# Reading the interface between a minibinder and TerB

The starting design is a helical minibinder of 84 residues, and it sits against a mostly helical patch near the C-terminus of the tellurite resistance protein TerB, from Flavobacteriaceae.

Target sequence: MERKDIDFYQVLGKLFYAVAATDKRVVAEEINAFKKYLKTKWIKAEEFKNHNNYEGIKQIYLTFEALNQQDSPDPETYFEAFIKFKKNNEHLFSKNLKQLISSTAHAIANSYARKNKSELIMLAQLDLELKKE

Starting binder sequence: NKEEVVEAYIDLVEKLFSRFGLSPELTEDVIDALKDQAKDPDNIEEAKDLFKSLLKLLAKYIAESNDNDEDLEELLDEAREFLN

Predicted starting complex, target first:
């Protein structure tokens, strides 16, 4: 069983950026919801208890931030990168981690305005993919 | 009439999302979007487009899961026939 490496944390940052950027613009409310979940839910999760979780969790945020600063207009590419990574690395995604990923994505999407069609489809696709074993 | 069509979409979404195990929160968000599209009588095609996109997503999920759940496939087929 492999330890989680930087690619794992980077692909999570890509996913959460894709959710936040679905409407082409990332707003402060989405960033704040994302940071709140990292600081309160992720650092306490059992999946990271025996690792240097601050470094990995920080990498999730740094990846999100870098994409946001680069004016990266293709959120679907980053969403698909997560889907491909998860399909190739199923053993890294416990049931508890999947729940944490889903709740974080939903918190980002709920932080600002009513969800549009693109956000609804992306969240449904994410939650269906996470139900797969 | 157009209101009856949107009400049928809502009923099918509730059934489909429950059977696929999608959360009640997401289900309500989809229902709210369908209702918002229906508030303008000329927006029935937008509601139809959202419903079609959801059916395509659910069909893809069944195909990828290799789960031969005949009840889920039958419900999805019912929803597809409603669009025709």
């Amino acid at each position: 069983m492999e330890r989680k490496d930087i690619d794992f944390y980077q692909v999570l940052g890509k996913l959460f950026y894709a959710v936040a950027a679905t409407d082409k613009r990332v707003v402060a409310e989405e960033i704040n919801a994302f940071k709140k979940y990292l600081k309160t839910k992720w650092i306490k999760a059992e999946e990271f208890k025996n690792h240097n979780n601050y470094e990995g969790i920080k990498q999730i945020y740094l990846t999100f931030e870098a994409l946001n600063q680069q004016d990266s207009p293709d959120p679907e590419t980053y969403f698909e990168a997560f889907i491909k990574f998860k399909k190739n690395n199923e053993h890294l995604f416990s049931k508890n981690l999947k729940q944490l990923i889903s709740s974080t994505a939903h918190a980002i999407a709920n932080s600002y305005a009513r969800k549009n069609k693109s956000e609804l489809i992306m969240l449904a696709q994410l939650d269906l993919e996470l139900k797969k074993e | 009439n157009k209101e009856e069509v949107v009400e049928a979409y809502i009923d099918l979404v509730e059934k489909l999302f429950s059977r696929f195990g999608l959360s009640p929160e997401l289900t309500e968000d989809v229902i709210d979007a369908l209702k918002d599209q229906a508030k303008d009588p000329d927006n029935i095609e937008e509601a139809k487009d959202l419903f079609k996109s959801l059916l395509k997503l659910l069909a893809k999920y069944i195909a990828e899961s290799n789960d031969n759940d005949e009840d889920l496939e039958e419900l999805l087929d019912e929803a597809r026939e409603f669009l025709n």

The binder's second and third helices make most of the contact, covering the target's Leu120, Ile121, Leu123 and Ala124. The target's Leu128 is surrounded by the binder's Phe20, Leu22, Leu57, Leu58 and Tyr61. Around the rim, acidic binder residues pair with the target's Lys87, Arg114, Lys115 and Lys132.

Every structure and every shift in binding here is computed, and none has been checked by measurement. We compare each candidate with the baseline, the best design up to that point. Replacements are always in the binder.

## Y61V

Tyr61, on the third helix, rests against the target's Leu128 and Lys132. With valine there, the candidate is predicted to bind worse. Val61 still meets Leu128 but no longer reaches Lys132, which suggests that a large ring is useful for spanning the two. Tyrosine stays.

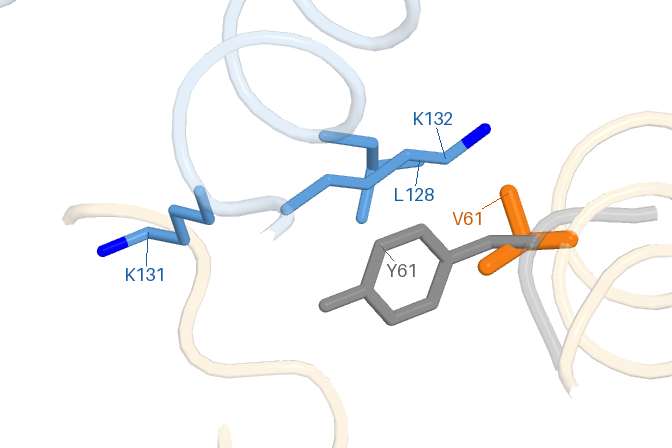
Y61V beside the target's Leu128, Lys131 and Lys132, with the old side chain in gray, the new one in orange and target residues in blue. Only one of the repeated predictions is pictured each time, with dashes for its possible hydrogen bonds; some don't hold up in repeat predictions, and the text doesn't count them.

## L54I

On the same helix, Leu54 touches the target's Ile121. Swapping it for its isomer leaves predicted binding about the same. Ile54 only grazes Ile121; elsewhere, the binder's Leu50 picks up the target's Lys117 while its Leu58 lets go of Leu128. These small shifts may cancel, and we keep leucine.

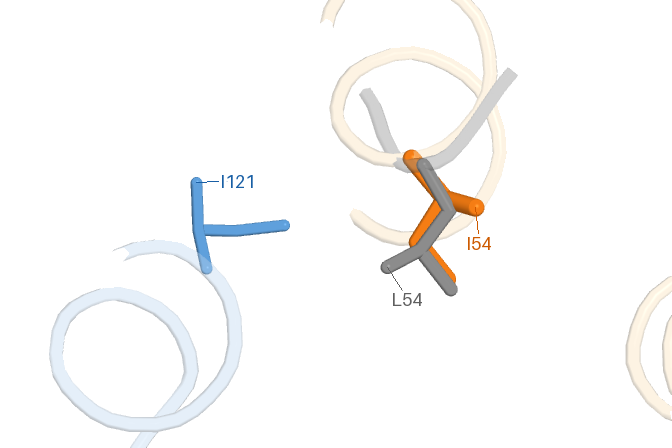
L54I next to the target's Ile121.

## F82A

Phe82 lies on the fourth helix and has no lasting contact with the target. Cut it back to alanine, and the predicted effect is positive. Ala82 makes no steady contact either, so the interface offers no explanation. F82A enters the baseline.

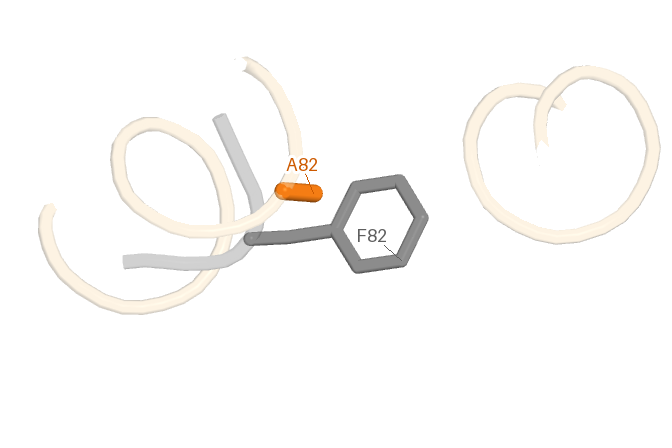
F82A, with no target residue close enough to be drawn.

## D36S

In this baseline Asp36, on the second helix, only brushes the target's Arg114. A serine makes no appreciable difference to predicted binding. It brushes Arg114 too, so the charge appears to contribute little. Aspartate remains.

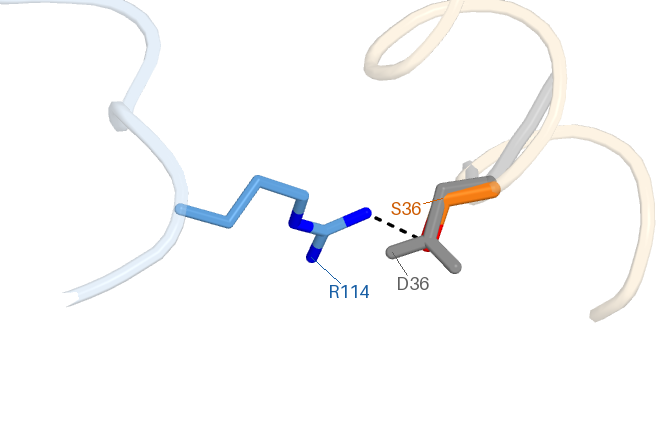
D36S near the target's Arg114.

## L26V

Leu26, early in the second helix, lies against the target's His106, Leu123 and Ala124. The valine candidate is predicted to bind about as well. It loses His106 but keeps the other two. Meanwhile the binder's Leu22 reaches Ala124, and its Ser23 hydrogen-bonds to the target's Asp127, perhaps making up the difference. The baseline is unchanged.

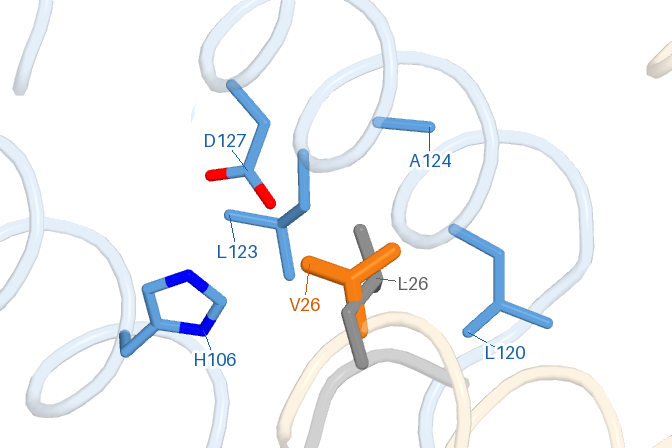
L26V among the target's His106, Leu120, Leu123, Ala124 and Asp127.

## D29N

A turn further along, Asp29 leans on the target's Lys115 and forms a salt bridge with it. For asparagine, the predicted effect is neutral. Asn29 stays against Lys115 and trades the salt bridge for a hydrogen bond to the target's Asn110, while other polar contacts around the rim rearrange. The negative charge seems dispensable, but this replacement is not adopted.

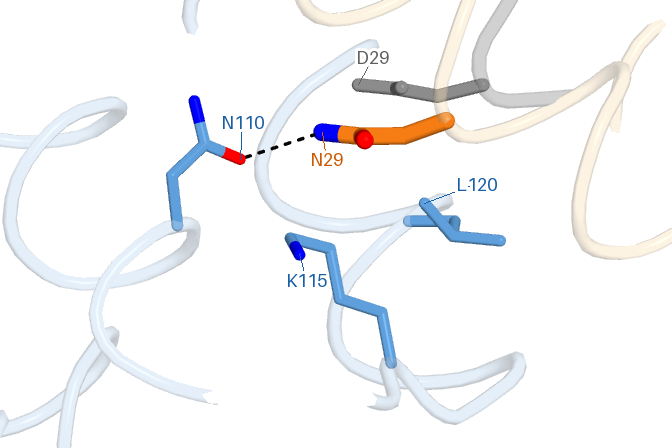
D29N with the target's Asn110, Lys115 and Leu120.

## L50F

Leu50, on the third helix, touches the target's Lys117. The candidate with phenylalanine is predicted to bind better. The ring keeps Lys117 and extends to the target's Leu120 and Ile121. The binder's Gln37 also settles against Lys117, though its Ser53 leaves Ile121.

Remember that lysine has a long hydrocarbon stem beneath its charge. That stem and the two aliphatic residues offer a greasy surface, which a flat ring probably covers more fully than leucine can. L50F is carried forward.

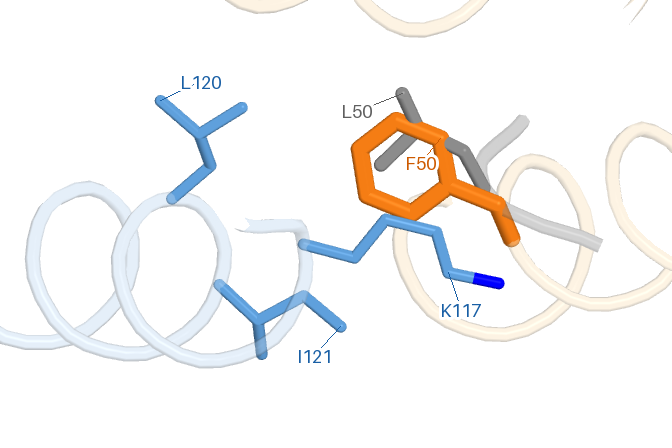
L50F against the target's Lys117, Leu120 and Ile121.

## E28K

Glu28 is on the second helix but makes no consistent contact with the target. Reversing its charge leaves the binding prediction essentially where it was. Lys28 finds no partner either, as we might expect for a position outside the interface. Glutamate stays.

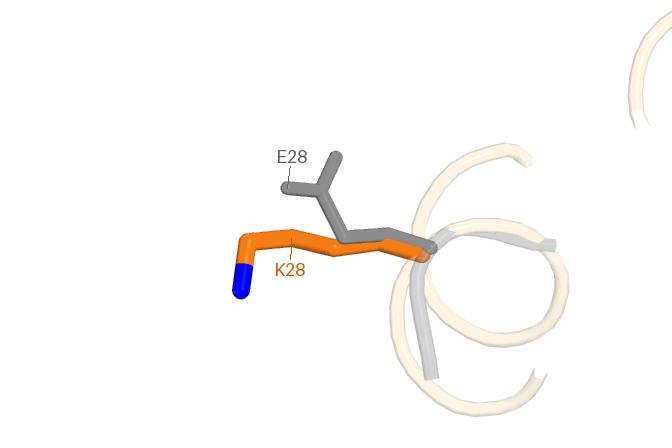
E28K, with no target residue within drawing range.

## L57D

Leu57, on the third helix, covers the target's Ala124, Gln125 and Leu128. With aspartate, the predicted effect is strongly negative. The binder shifts on the target, and Asp57 ends up against Ile121, in a salt bridge with Lys117. The binder's Phe20 loses the target's Leu128, and its Phe50 loses Leu120.

Burying a carboxylate on a largely nonpolar surface is costly, and that likely drives the move. Notice that a new salt bridge does not rescue the candidate. We keep the baseline.

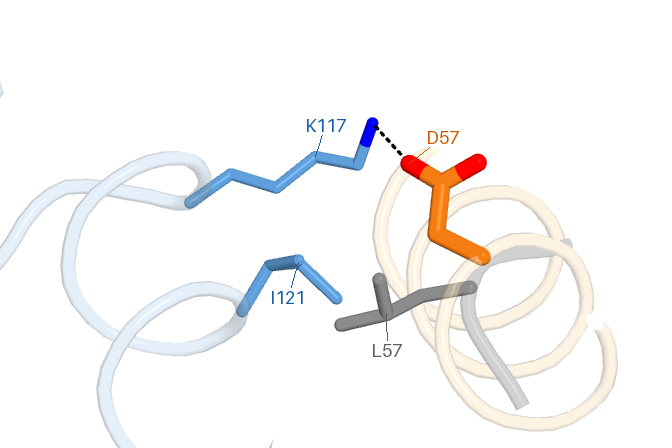
L57D with the target's Lys117 and Ile121, the old binder laid onto the new pose.

## L22K

Leu22 sits in the loop between the first two helices, against the target's Asp127 and Leu128. Lysine here is predicted to bind much worse. It keeps Leu128, but leaves Asp127 and lies against the target's Lys131. Putting one positive charge beside another, where a hydrophobic side chain used to fit, is a plausible cause. Leucine stays.

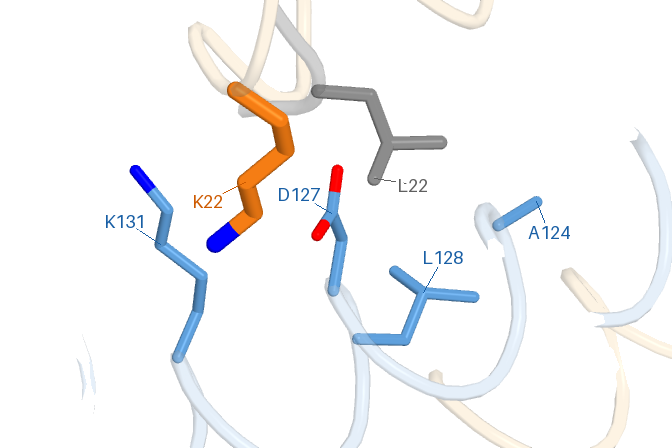
L22K among the target's Ala124, Asp127, Leu128 and Lys131.

## L26N+Q37L+Y61W

Here three replacements come together. Leu26 touches the target's Leu123 and Ala124, Gln37 touches Lys117, and Tyr61 spans Leu128 and Lys132. The net predicted effect is negligible.

Asn26 gives up its packing for a hydrogen bond to the target's Asp127, Leu37 scarcely reaches Lys117, and Trp61 keeps both of tyrosine's partners. The binder's first loop gains backbone hydrogen bonds, while its Phe20 and Val30 lose contact. Gains may be offsetting losses, but we cannot separate them, and none of the three is kept.

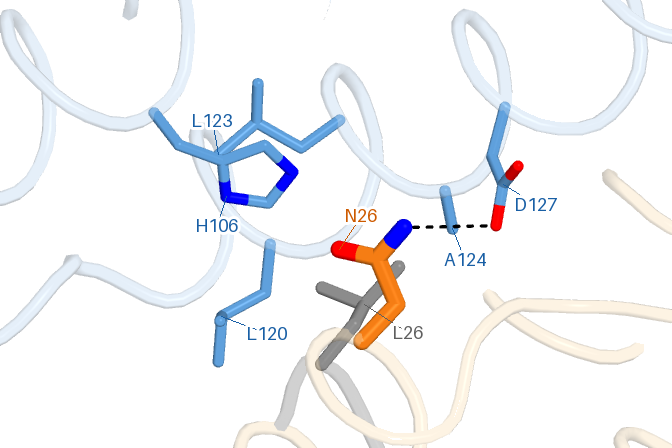
L26N with the target's His106, Leu120, Leu123, Ala124 and Asp127.

## F50V

Back at position 50, the phenylalanine covers the target's Lys117, Leu120 and Ile121. The valine candidate is predicted to bind far worse. Val50 reaches only Lys117, and although the binder's Asp49 and Ser53 form new polar contacts with that lysine, its Glu64 loses a salt bridge to the target's Lys87. The likely problem is that valine is too short to cover the hydrophobic pair. Phenylalanine remains.

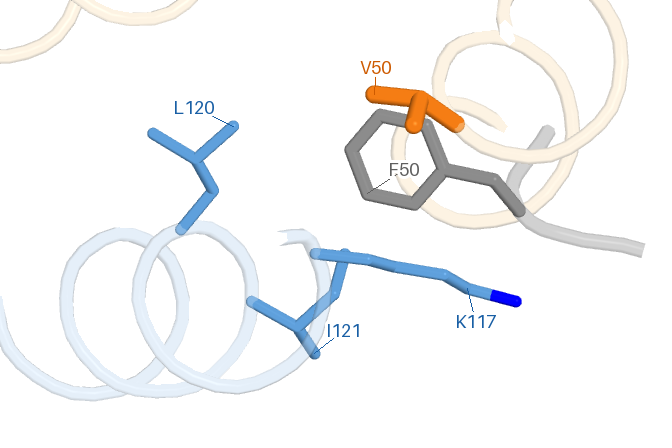
F50V facing the target's Lys117, Leu120 and Ile121.

## L57Q

Now glutamine takes the place of Leu57, over the target's Ala124, Gln125 and Leu128. Predicted binding hardly moves. Gln57 retains only Gln125, and the binder's Ser53 regains the target's Ile121. Compare this with aspartate: a longer, neutral polar residue is tolerated, so the earlier penalty probably owes more to the charge than to losing leucine. The baseline stands.

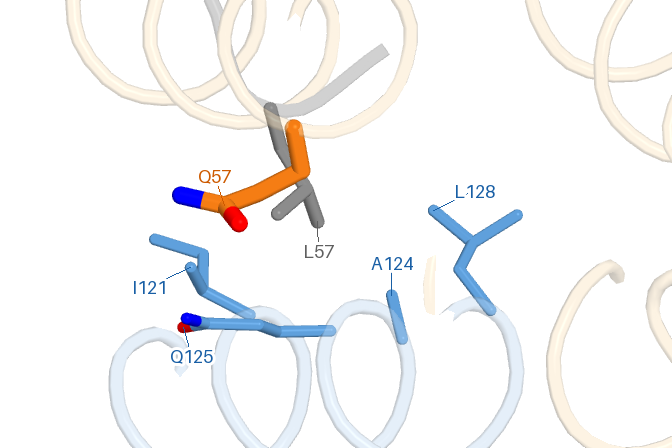
L57Q with the target's Ile121, Ala124, Gln125 and Leu128.

## D29W+L57V+N66G

Asp29 forms its salt bridge with the target's Lys115, Leu57 covers Ala124, Gln125 and Leu128, and Asn66, in a loop, has no stable contact. With all three replaced, the candidate is predicted to bind better.

Trp29 spreads across the target's His106, Asn110, Lys115, Leu120 and Leu123, and the binder's Glu25 gains a hydrogen bond to His106. Val57 keeps Ala124 and Gln125, while Gly66 stays clear of the target. The broad indole ring suits this mixed polar and nonpolar surface and is a tempting explanation, but no candidate tests it alone. All three join the baseline.

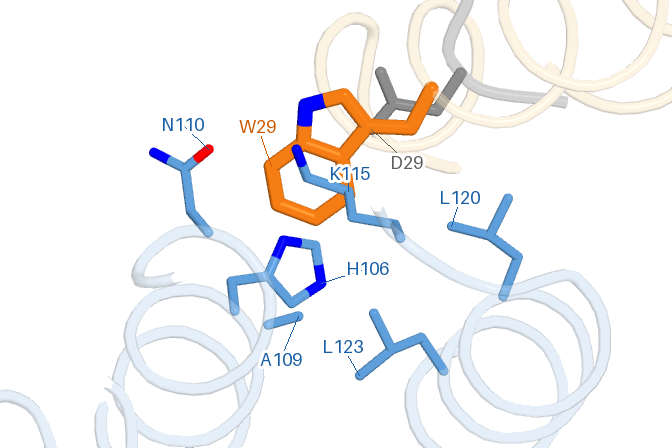
D29W among the target's His106, Ala109, Asn110, Lys115, Leu120 and Leu123.

## F50Y

This replacement adds a hydroxyl to Phe50, the ring lying on the target's Lys117, Leu120 and Ile121. The predicted effect is large and negative. Tyr50 keeps Lys117 and Leu120 but loses Ile121, and the binder's Glu25 and Trp29 both come away from the target's His106. The hydroxyl may be hard to bury or to fit, displacing the ring and disturbing the second helix. We stay with phenylalanine.

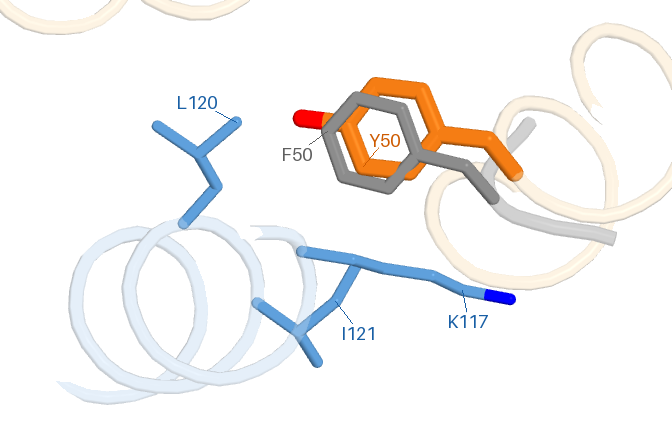
F50Y beside the target's Lys117, Leu120 and Ile121.

## L22V

In the first loop, Leu22 still meets the target's Asp127 and Leu128. Shorten it to valine, and the candidate is predicted to bind worse. Val22 touches only Leu128, and new contacts from the binder's Ser23 and Leu26 to Asp127 fail to compensate. Taken with the lysine result, this suggests that both leucine's reach and its nonpolar character matter. It is retained.

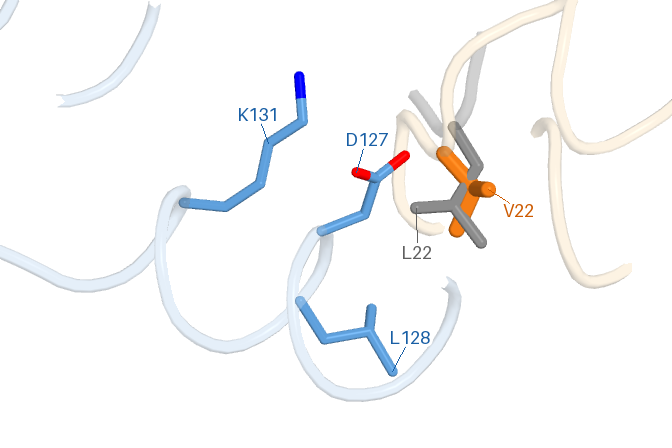
L22V with the target's Asp127, Leu128 and Lys131.

## A33M

Ala33, on the second helix, just skims the target's Leu120. Methionine brings no real change in predicted binding. It reaches the target's Asn116, Lys117 and Leu120, but the binder's Gln37 loses Lys117, so the longer side chain may simply exchange one contact for another. Alanine stays.

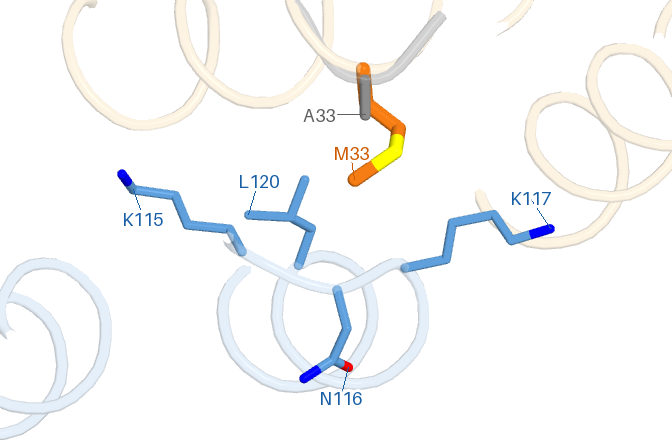
A33M among the target's Lys115, Asn116, Lys117 and Leu120.

## F20W+G21E+D36Y

Phe20, on the first helix, rests on the target's Leu128; Gly21, in the loop, is in faint contact with Lys131; and Asp36 here forms a salt bridge with Arg114. Replacing them together has a negative predicted effect.

Trp20 only grazes Leu128 and Lys131, Glu21 gains a salt bridge to Lys131, and Tyr36 lies against Arg114 without the charge pairing. Looser packing on Leu128 or the loss of a flexible glycine could be responsible, but we cannot single out one replacement. The candidate is set aside.

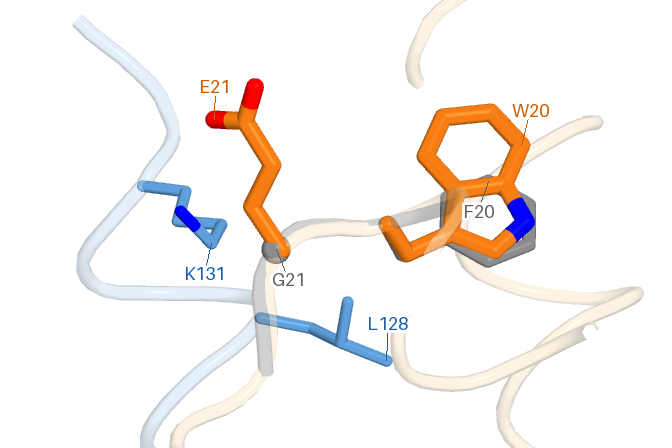
F20W+G21E near the target's Leu128 and Lys131.

## What this target wants

The best design overall carries D29W+L50F+L57V+N66G+F82A. It is predicted to bind far better than the start, and its interface is modelled with confidence.

Final binder sequence: NKEEVVEAYIDLVEKLFSRFGLSPELTEWVIDALKDQAKDPDNIEEAKDFFKSLLKVLAKYIAESGDNDEDLEELLDEAREALN

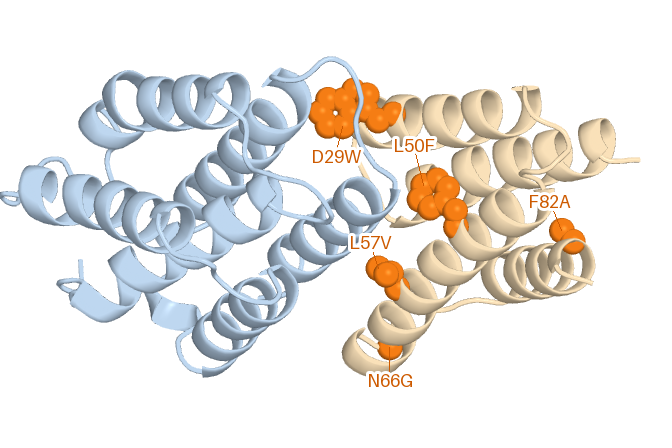
The whole final complex, with the target in pale blue, the binder in pale orange and side chains that differ from the start as orange spheres.

The predictions favor well-fitted nonpolar cover for the target's helix from Lys117 to Leu128. The clearest case is binder position 50, where phenylalanine lies over Lys117, Leu120 and Ile121; leucine does less well, and valine and tyrosine are heavily penalized. Around the target's Leu128, they favor leucine at binder position 22, over valine and especially lysine, and a large aromatic at 61 that also reaches Lys132. The binder's Phe20 completes that cluster.

Binder position 57 accepts leucine or glutamine, and valine in combination, but aspartate is one to avoid. Tryptophan at 29 extends the cover toward the target's His106 and Leu123, though its support comes only from a combined change. Positions 26, 28, 33, 36 and 54 tolerate the single replacements tried, and alanine at 82 is favored for reasons the contacts do not reveal.

Salt bridges and hydrogen bonds around the rim come and go without tracking the outcome. The predictions therefore favor getting the size and shape of the nonpolar side chains to match first, and keeping new charges out of the packed center.